Scientist: The starting design is a 93-residue minibinder against a cupin domain protein from Pseudomonadota, annotated as (S)-ureidoglycine aminohydrolase.

The target: MTSSAPHLHQASSRTDLVDWGAQPDALEGTSHSTGRLVHKGPNNQPESGLWVCTPGRWRLAIPRDELCHFVAGRATYRSDVGEVIEVSAATVVMFPAGWAGECTVHETIRNIYMLA

The starting binder: MKLEELLKARIAVQDPHPYKGVPQSKAEFEFTKKGDKLIAKATFLVWLEDSDDPNDVKKVSKTFEVTGVDVEKMTLEELRDYLRKKFRELVAQ

Computed backbone of the complex, before any changes:
């Protein structure tokens, strides 16, 4: 028996996204997320999908390794230990589990991600 | 936090479950005053029954009376911690 291969078309441009609500732990403004899951494994591992986030600044802690391929927008990620990552279209970031800090979204970002 | 500001606020918290697109991972709280009572409304996503599509979700709201704390003596972080605990309780229902 062959396993299925979940997939999405038009990841860079599609607009039929689910309202995932306000980003928690807002520091300035309120970023708002929409998205669409590609895959949700047992206990949500792995999780992969499309994520869109509007301007604002918020605090995050990433609990599992997360690969992000940004396809639009502009944001700054700043870790608690001083690392600064500027993201825009065609930026790829591999956030190791435990990465914690802040994200400032300057222009609505869109990425395709996988949480392992 | 001043009550006047709280009544205008939308406060989002996250369940420690897996990040981003998992339903019930995030809740948004709004507050209203009914007489002397402070009422909170949590809004969050749940998966639709009998669907295998992880994007088939609905938005639900649940309310509760804020008791046992003085919100005006709490920092925003203390309030978020209180609301996270309440969110876990609401999801467990």
């Amino acid at each position: 028996m062959t396993s299925s291969a979940p997939h999405l078309h038009q990841a860079s441009s599609r607009t039929d996204l689910v309202d995932w609500g306000a980003q928690p732990d807002a520091l300035e403004g309120t970023s708002h997320s929409t998205g669409r899951l590609v895959h949700k494994g047992p206990n949500n591992q792995p999780e992969s999908g499309l994520w869109v986030c509007t301007p604002g600044r918020w605090r995050l802690a990433i609990p599992r390794d997360e690969l992000c391929h940004f396809v639009a927008g502009r944001a700054t990620y700043r870790s608690d230990v001083g690392e600064v990552i500027e993201v825009s279209a065609a930026t790829v970031v591999m956030f190791p589990a435990g990465w914690a800090g802040e994200c400032t979204v300057h222009e609505t970002i869109r990425n395709i991600y996988m949480l392992a | 936090m001043k009550l006047e500001e709280l009544l205008k606020a939308r406060i989002a918290v996250q369940d420690p479950h897996p990040y981003k697109g998992v339903p019930q991972s995030k809740a948004e709280f709004e507050f209203t005053k009914k007489g002397d009572k402070l009422i909170a409304k949590a809004t969050f996503l749940v998966w639709l029954e009998d669907s295998d599509d992880p994007n088939d979700v609905k938005k639900v709201s649940k309310t509760f009376e804020v008791t046992g704390v003085d919100v005006e003596k709490m920092t925003l972080e203390e309030l978020r911690d209180y609301l996270r605990k309440k969110f876990r309780e609401l999801v467990a229902q």

How does it sit?

Colleague: Its strands and loops lie against the target's Asp19 to Ala26 stretch and the region from Arg36 to Glu47. Binder Lys59 pairs with target Asp19, and a helix brings binder Arg80 and Arg84 to target Asp25. All structures and outcomes here are model predictions, untested by experiment.

Scientist: What does Tyr19Phe do to binding strength?

Colleague: It is predicted to stay about the same. The loop tyrosine only grazes target Glu47 and Leu115, while phenylalanine bonds through its backbone to target Asn44. The hydroxyl seems dispensable. The starting design remains the parent.

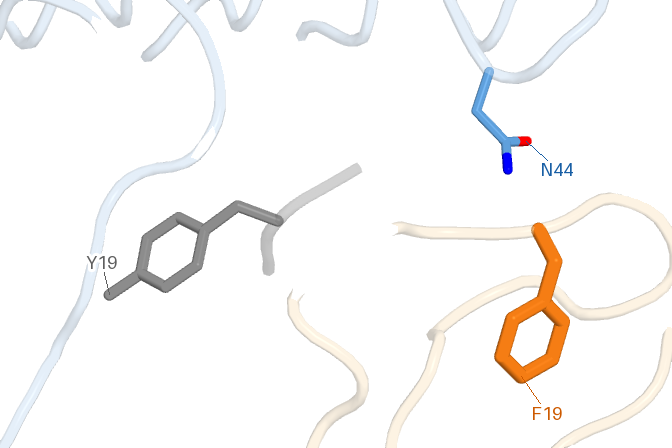
Tyr19Phe near target Asn44, with the old side chain gray, the new one orange and target residues blue. Here and below, any dashes link polar atoms that lie close in one sampled model; the text counts only contacts that most of the models share.

Scientist: Would you expect Tyr19Lys + Ser25Val + Leu45Val to loosen the hold?

Colleague: Yes, greatly, and the model cannot place this candidate reliably. In the parent, Leu45 rests on target Trp20, while the other two contribute little contact. A shorter valine might lose that packing, but the swaps can't be separated.

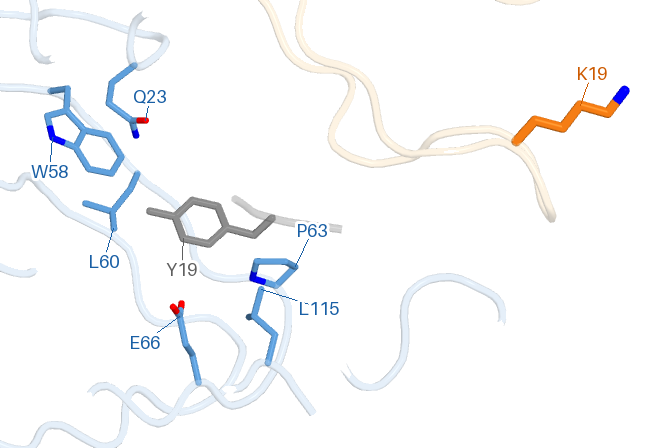
Tyr19Lys overlaid on the parent's pose, near target Gln23, Trp58, Leu60, Pro63, Glu66 and Leu115.

Scientist: Is Leu45Ile likely to hurt the interaction?

Colleague: No, it probably stays the same. This strand position goes from packing on target Trp20 to brushing Val18, Asp19 and Trp20. Binder Asn55 picks up target Val18, perhaps compensating. The parent stays.

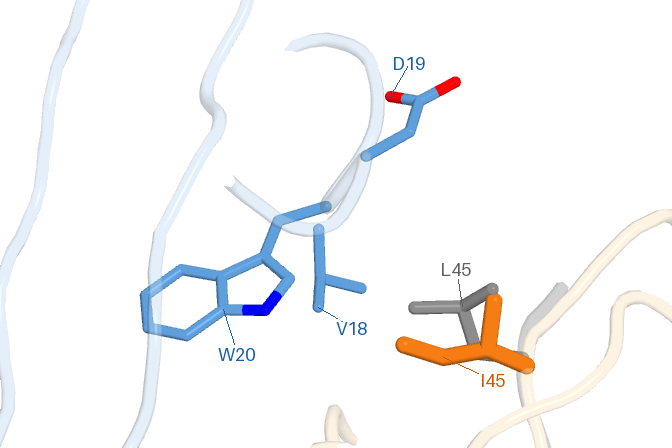
Leu45Ile beside target Val18, Asp19 and Trp20.

Scientist: Is Pro54Lys likely to strengthen binding?

Colleague: No, it is predicted to weaken it sharply, leaving no dependable pose. The loop proline lies against target Leu37 and Lys40. Lysine probably suits neither, bringing a charge to a greasy surface beside another positive charge.

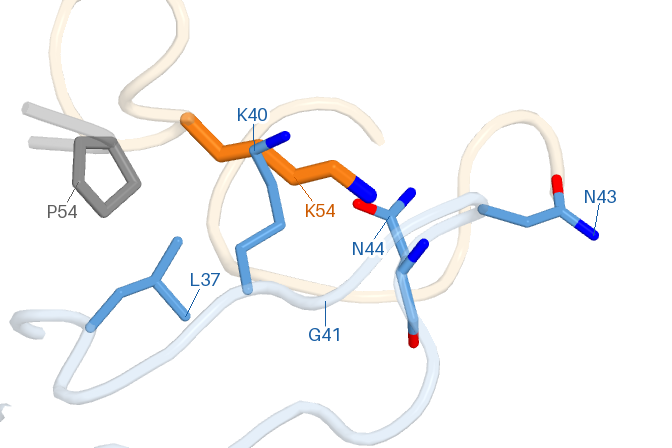
Pro54Lys overlaid on the parent's pose, near target Leu37, Lys40, Gly41, Asn43 and Asn44.

Scientist: Does Lys20Arg + Lys59His + Arg80Lys improve affinity?

Colleague: No, predicted affinity drops. Lys20 meets target Trp51, Tyr113 and Glu66, but arginine finds no stable partner. His59 touches target Asp19 without the salt bridge. Lys80 still pairs with target Asp25 but loses arginine's packing there and its bond to target Ala26. Any of these could matter.

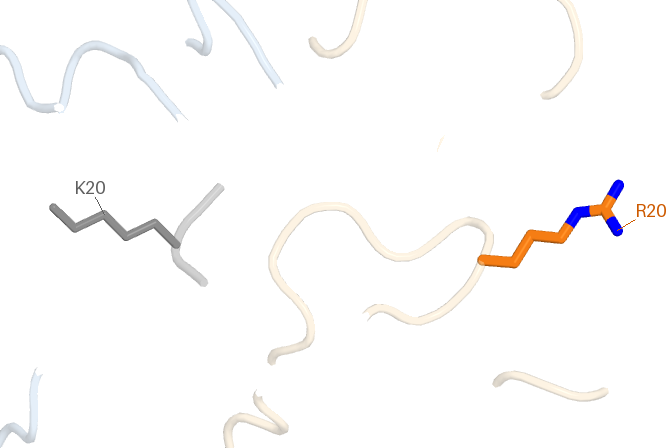
Lys20Arg, with the parent laid onto the new pose and no target residue close enough to draw.

Scientist: What is the impact of Ala12Leu + Gly21Val + Lys26Trp?

Colleague: Computed binding strength falls steeply, and the pose shifts. Leu12 extends alanine's packing on target Ala22 to Pro24, but Val21 loses glycine's backbone bond to target Glu47. Trp26, on a strand, still touches target Pro24 but gives up lysine's hydrogen bonds to Trp20 and Gln23. Added bulk may be displacing the binder.

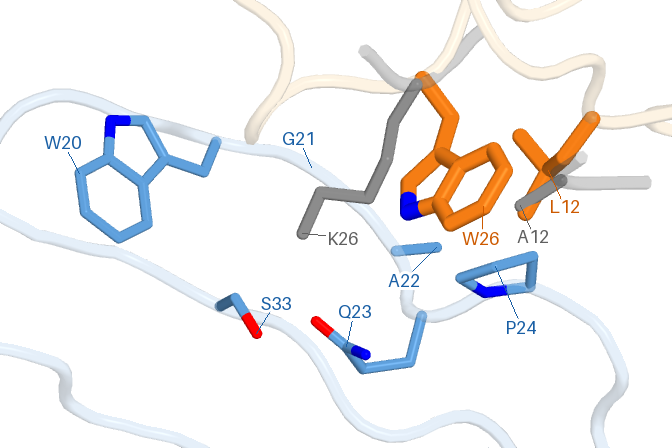
Lys26Trp and Ala12Leu against target Trp20 through Pro24 and Ser33.

Scientist: Would Ala12Gln + Val13Ala + Arg80Asn loosen the hold?

Colleague: Yes, the model has it much looser. Gln12 only skims target Ala22, and position 13 loses its faint touch on target Pro24. Short, neutral Asn80 abandons target Asp25 and Ala26, and binder Arg84's salt bridge goes too. Losing both charge pairs is a plausible cause.

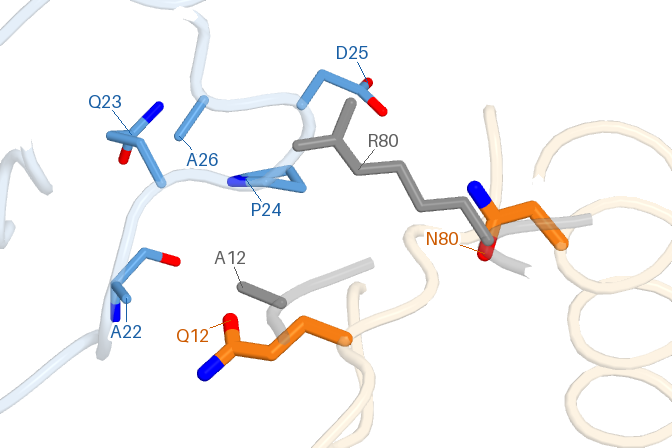
Ala12Gln and Arg80Asn near target Ala22 through Ala26.

Scientist: Is Tyr19Phe + Lys20Glu + Pro54Leu likely to hurt?

Colleague: No, it is predicted to help a great deal, and this candidate becomes the parent. Phe19's backbone bonds to target Lys40. Position 20 leaves target Trp51, Tyr113 and Glu66 to lie on Pro42 and Asn43, bonding to the latter's backbone. Leu54 covers target Leu37 and His39, a sensible setting for a hydrophobic side chain. Tyr19Phe alone is neutral, which points to the other swaps or the combination.

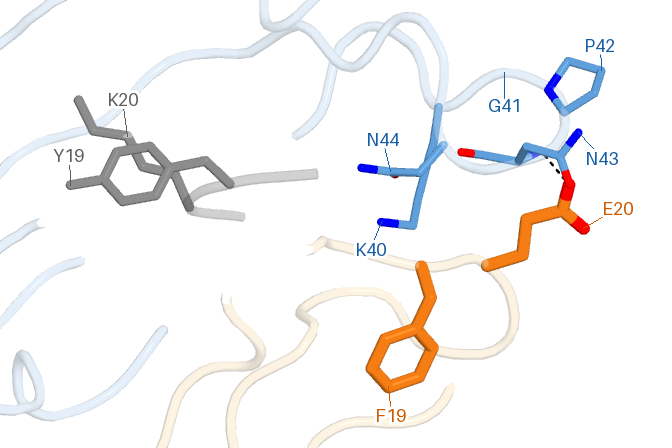
Lys20Glu and Tyr19Phe beside target Lys40 through Asn44, with the old binder laid onto the new pose.

Scientist: Is Pro23Ala likely to strengthen binding?

Colleague: No, it probably weakens it. Proline lightly touches target Leu37 and Lys40, alanine makes no lasting contact, and binder Glu20 lets go of target Asn43. The rigid ring may help shape this loop.

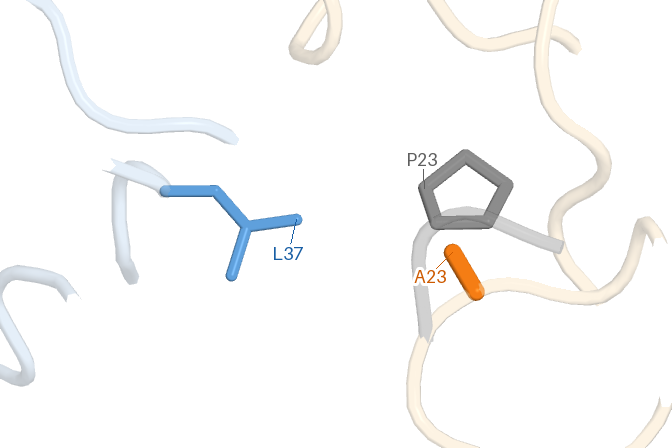
Pro23Ala near target Leu37.

Scientist: Does Gln14Trp improve affinity?

Colleague: No, modelled affinity declines. This strand position trades target Pro24 for Pro63, and binder Lys26 loses its hydrogen bonds to target Gln23 and Ser33. The large ring apparently unsettles nearby contacts.

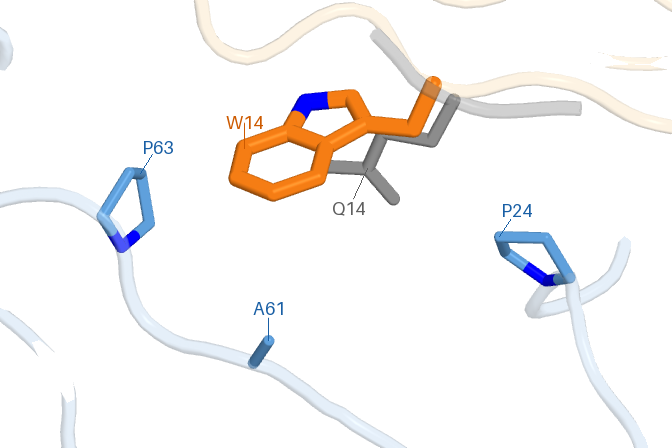
Gln14Trp with target Pro24, Ala61 and Pro63.

Scientist: How does Val57Met affect binding strength?

Colleague: Predicted strength increases, making this the new parent. Valine on this strand scarcely reaches target Val18, whereas the longer, flexible methionine settles on target Leu37, probably extending the hydrophobic contact. Binder Glu20 leaves target Asn43, but backbone bonds form from binder Ala12, Glu20 and Val22 to target Asp25, Lys40 and Glu47, respectively.

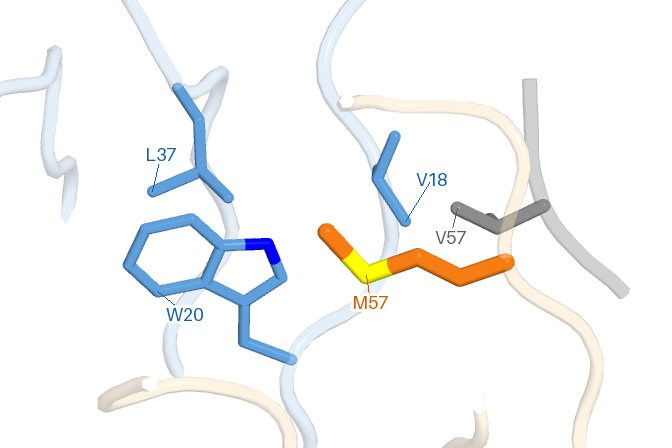
Val57Met beside target Val18, Trp20 and Leu37.

Scientist: Would you expect Ala12Arg + Glu20Asp + Pro23His to loosen the hold?

Colleague: Yes, it loosens in the model. Arg12 keeps alanine's contacts and adds target Pro24, but Asp20 loses the backbone bond to target Lys40. Pro23 in this parent packs on target Trp20 and Leu37, and histidine retains only Trp20. Binder Val22 also releases target Glu47, suggesting a disturbed loop.

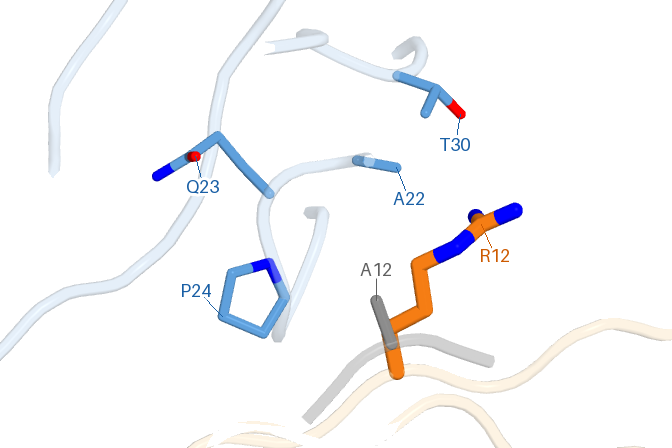
Ala12Arg near target Ala22, Gln23, Pro24 and Thr30.

Scientist: Is Arg84Thr likely to hurt the interaction?

Colleague: Yes, the predicted harm is large. Threonine is too short and lacks the charge to replace the salt bridge to target Asp25. Binder Ala12's backbone bond to that residue also disappears, so the arginine may steady the whole patch.

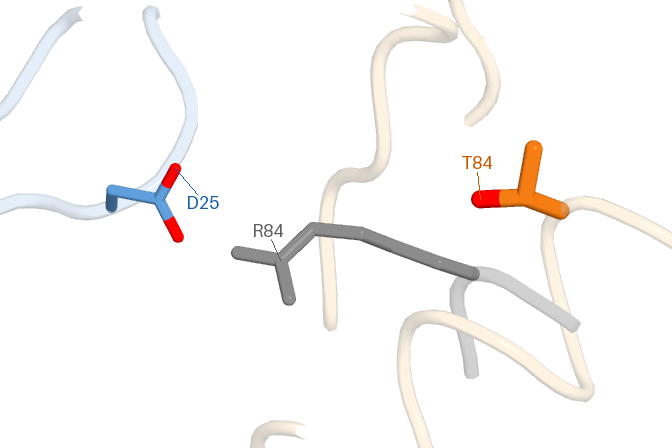
Arg84Thr near target Asp25.

Scientist: Is Ala12Asn + Pro18Asp + Leu54Tyr likely to strengthen binding?

Colleague: No, it probably weakens it. Asn12 preserves alanine's contacts. Asp18 exchanges proline's contacts with target Asn44 and Pro63 for a salt bridge to Arg64. Tyr54 gives up target His39 but bonds to Lys40's backbone. Those gains may not offset the lost backbone bonds from binder Glu20 and Val22.

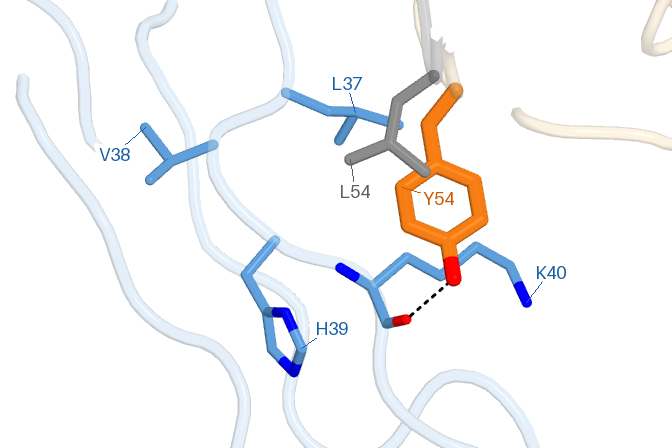
Leu54Tyr against target Leu37 through Lys40.

Scientist: Does Gln14Ile + Asn55Asp + Arg84His improve affinity?

Colleague: No, computed affinity plunges, and no trustworthy pose emerges. In the parent, Gln14 lies on target Pro24, Asn55 packs on target Arg36 and Leu37 and bonds to the latter's backbone, and Arg84 pairs with target Asp25. Replacing Arg84 alone is already costly, so the other swaps are hard to judge.

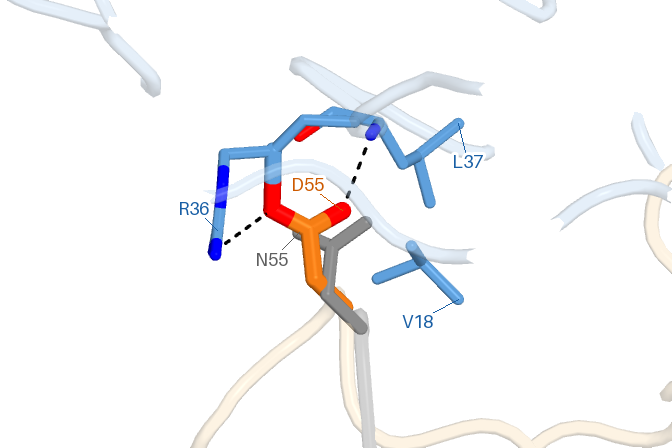
Asn55Asp near target Val18, Arg36 and Leu37.

Scientist: What does Pro23Ala do in the parent carrying Met57?

Colleague: Predicted binding strength decreases sharply. Alanine forfeits proline's packing on target Trp20 and Leu37, and the loop's bonds to target Lys40 and Glu47 vanish. Proline has more contact to lose in this parent, which may explain the bigger penalty.

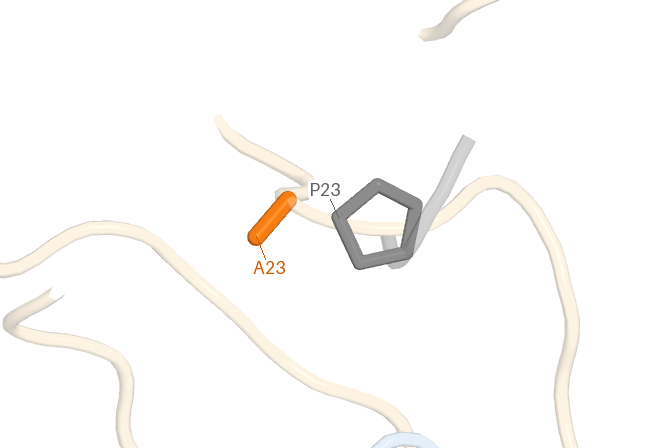
Pro23Ala, with the parent laid onto the new pose and no target residue near enough to draw.

Scientist: Would Ala12Gly loosen the hold?

Colleague: Yes, it is expected to loosen greatly. Glycine keeps the backbone bond to target Asp25 but has no methyl to rest on target Ala22. It may also make the strand more flexible, and the loop's bonds from binder Glu20 and Val22 are lost.

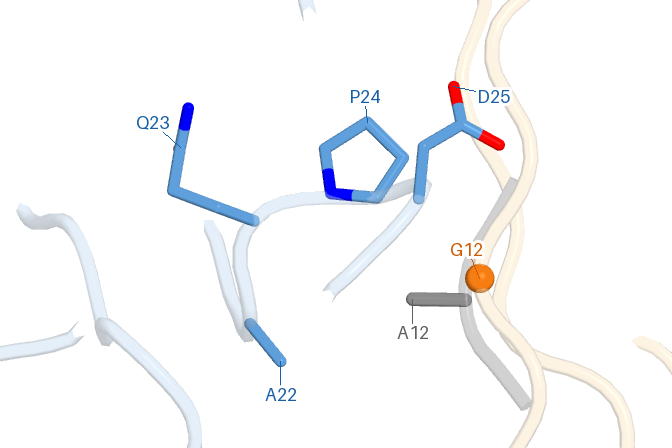
Ala12Gly beside target Ala22 through Asp25.

Scientist: Is Lys8Asn + Phe19Lys + Arg80Leu likely to hurt?

Colleague: Yes, heavily, by the prediction. Position 8, on a helix, stays clear of the target either way. Lys19 loses phenylalanine's light touch on target Asn43 and Asn44. Leu80 hardly meets target Asp25, losing the salt bridge and the bond to Ala26, which looks like the biggest loss.

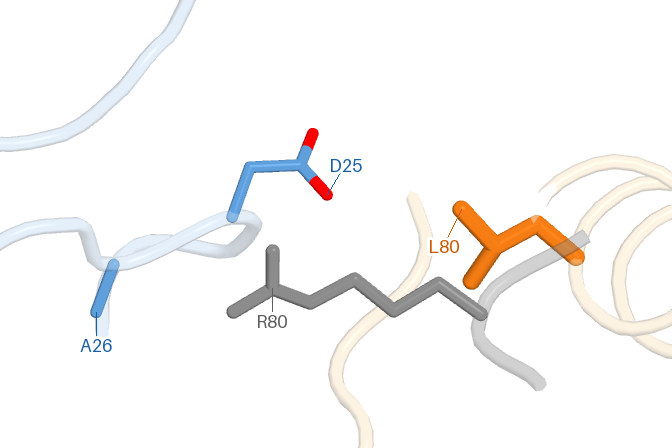
Arg80Leu near target Asp25 and Ala26.

Scientist: Is Arg80Leu alone likely to strengthen binding?

Colleague: No, it is predicted to weaken it greatly, so this swap suffices for a large loss. Again leucine merely grazes target Asp25 and drops the bond to Ala26. A hydrocarbon side chain can supply neither arginine's charge nor its hydrogen bonds.

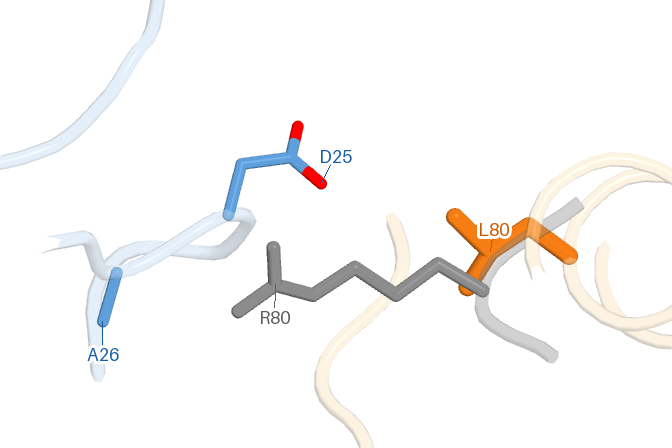
Arg80Leu as a single swap, with target Asp25 and Ala26.

Scientist: Which design is best overall?

Colleague: The one carrying Tyr19Phe + Lys20Glu + Pro54Leu + Val57Met, which is predicted to bind far better than the start, with a confidently modelled interface.

Its sequence: MKLEELLKARIAVQDPHPFEGVPQSKAEFEFTKKGDKLIAKATFLVWLEDSDDLNDMKKVSKTFEVTGVDVEKMTLEELRDYLRKKFRELVAQ

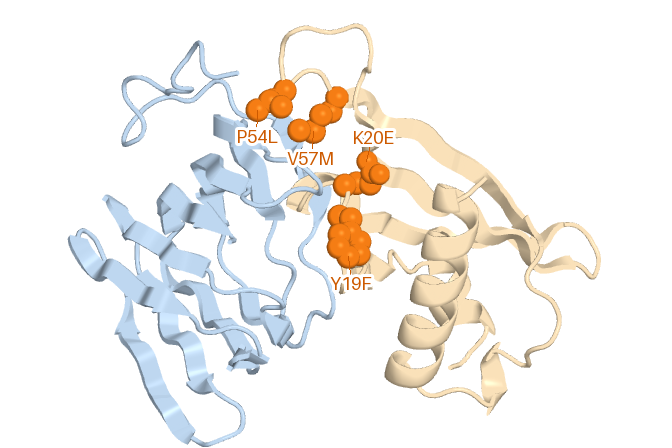
The final complex, with the target pale blue, the binder pale orange and side chains differing from the start as orange spheres.

Scientist: What does this target want from a binder?

Colleague: The predictions favor arginines at binder positions 80 and 84 against target Asp25, and hydrophobic cover for target Leu37 and Trp20 from binder Pro23, Leu54, Met57 and Leu45, where isoleucine also serves in the starting design. They favor alanine over glycine at 12, and a loop whose Glu20 and Val22 bond through their backbones to target Lys40 and Glu47. Binder Lys26, Asn55 and Lys59 supply polar contacts, though none is changed alone. The predictions argue against neutral replacements for either arginine, lysine at 54, tryptophan at 14 and trimming Pro23 to alanine.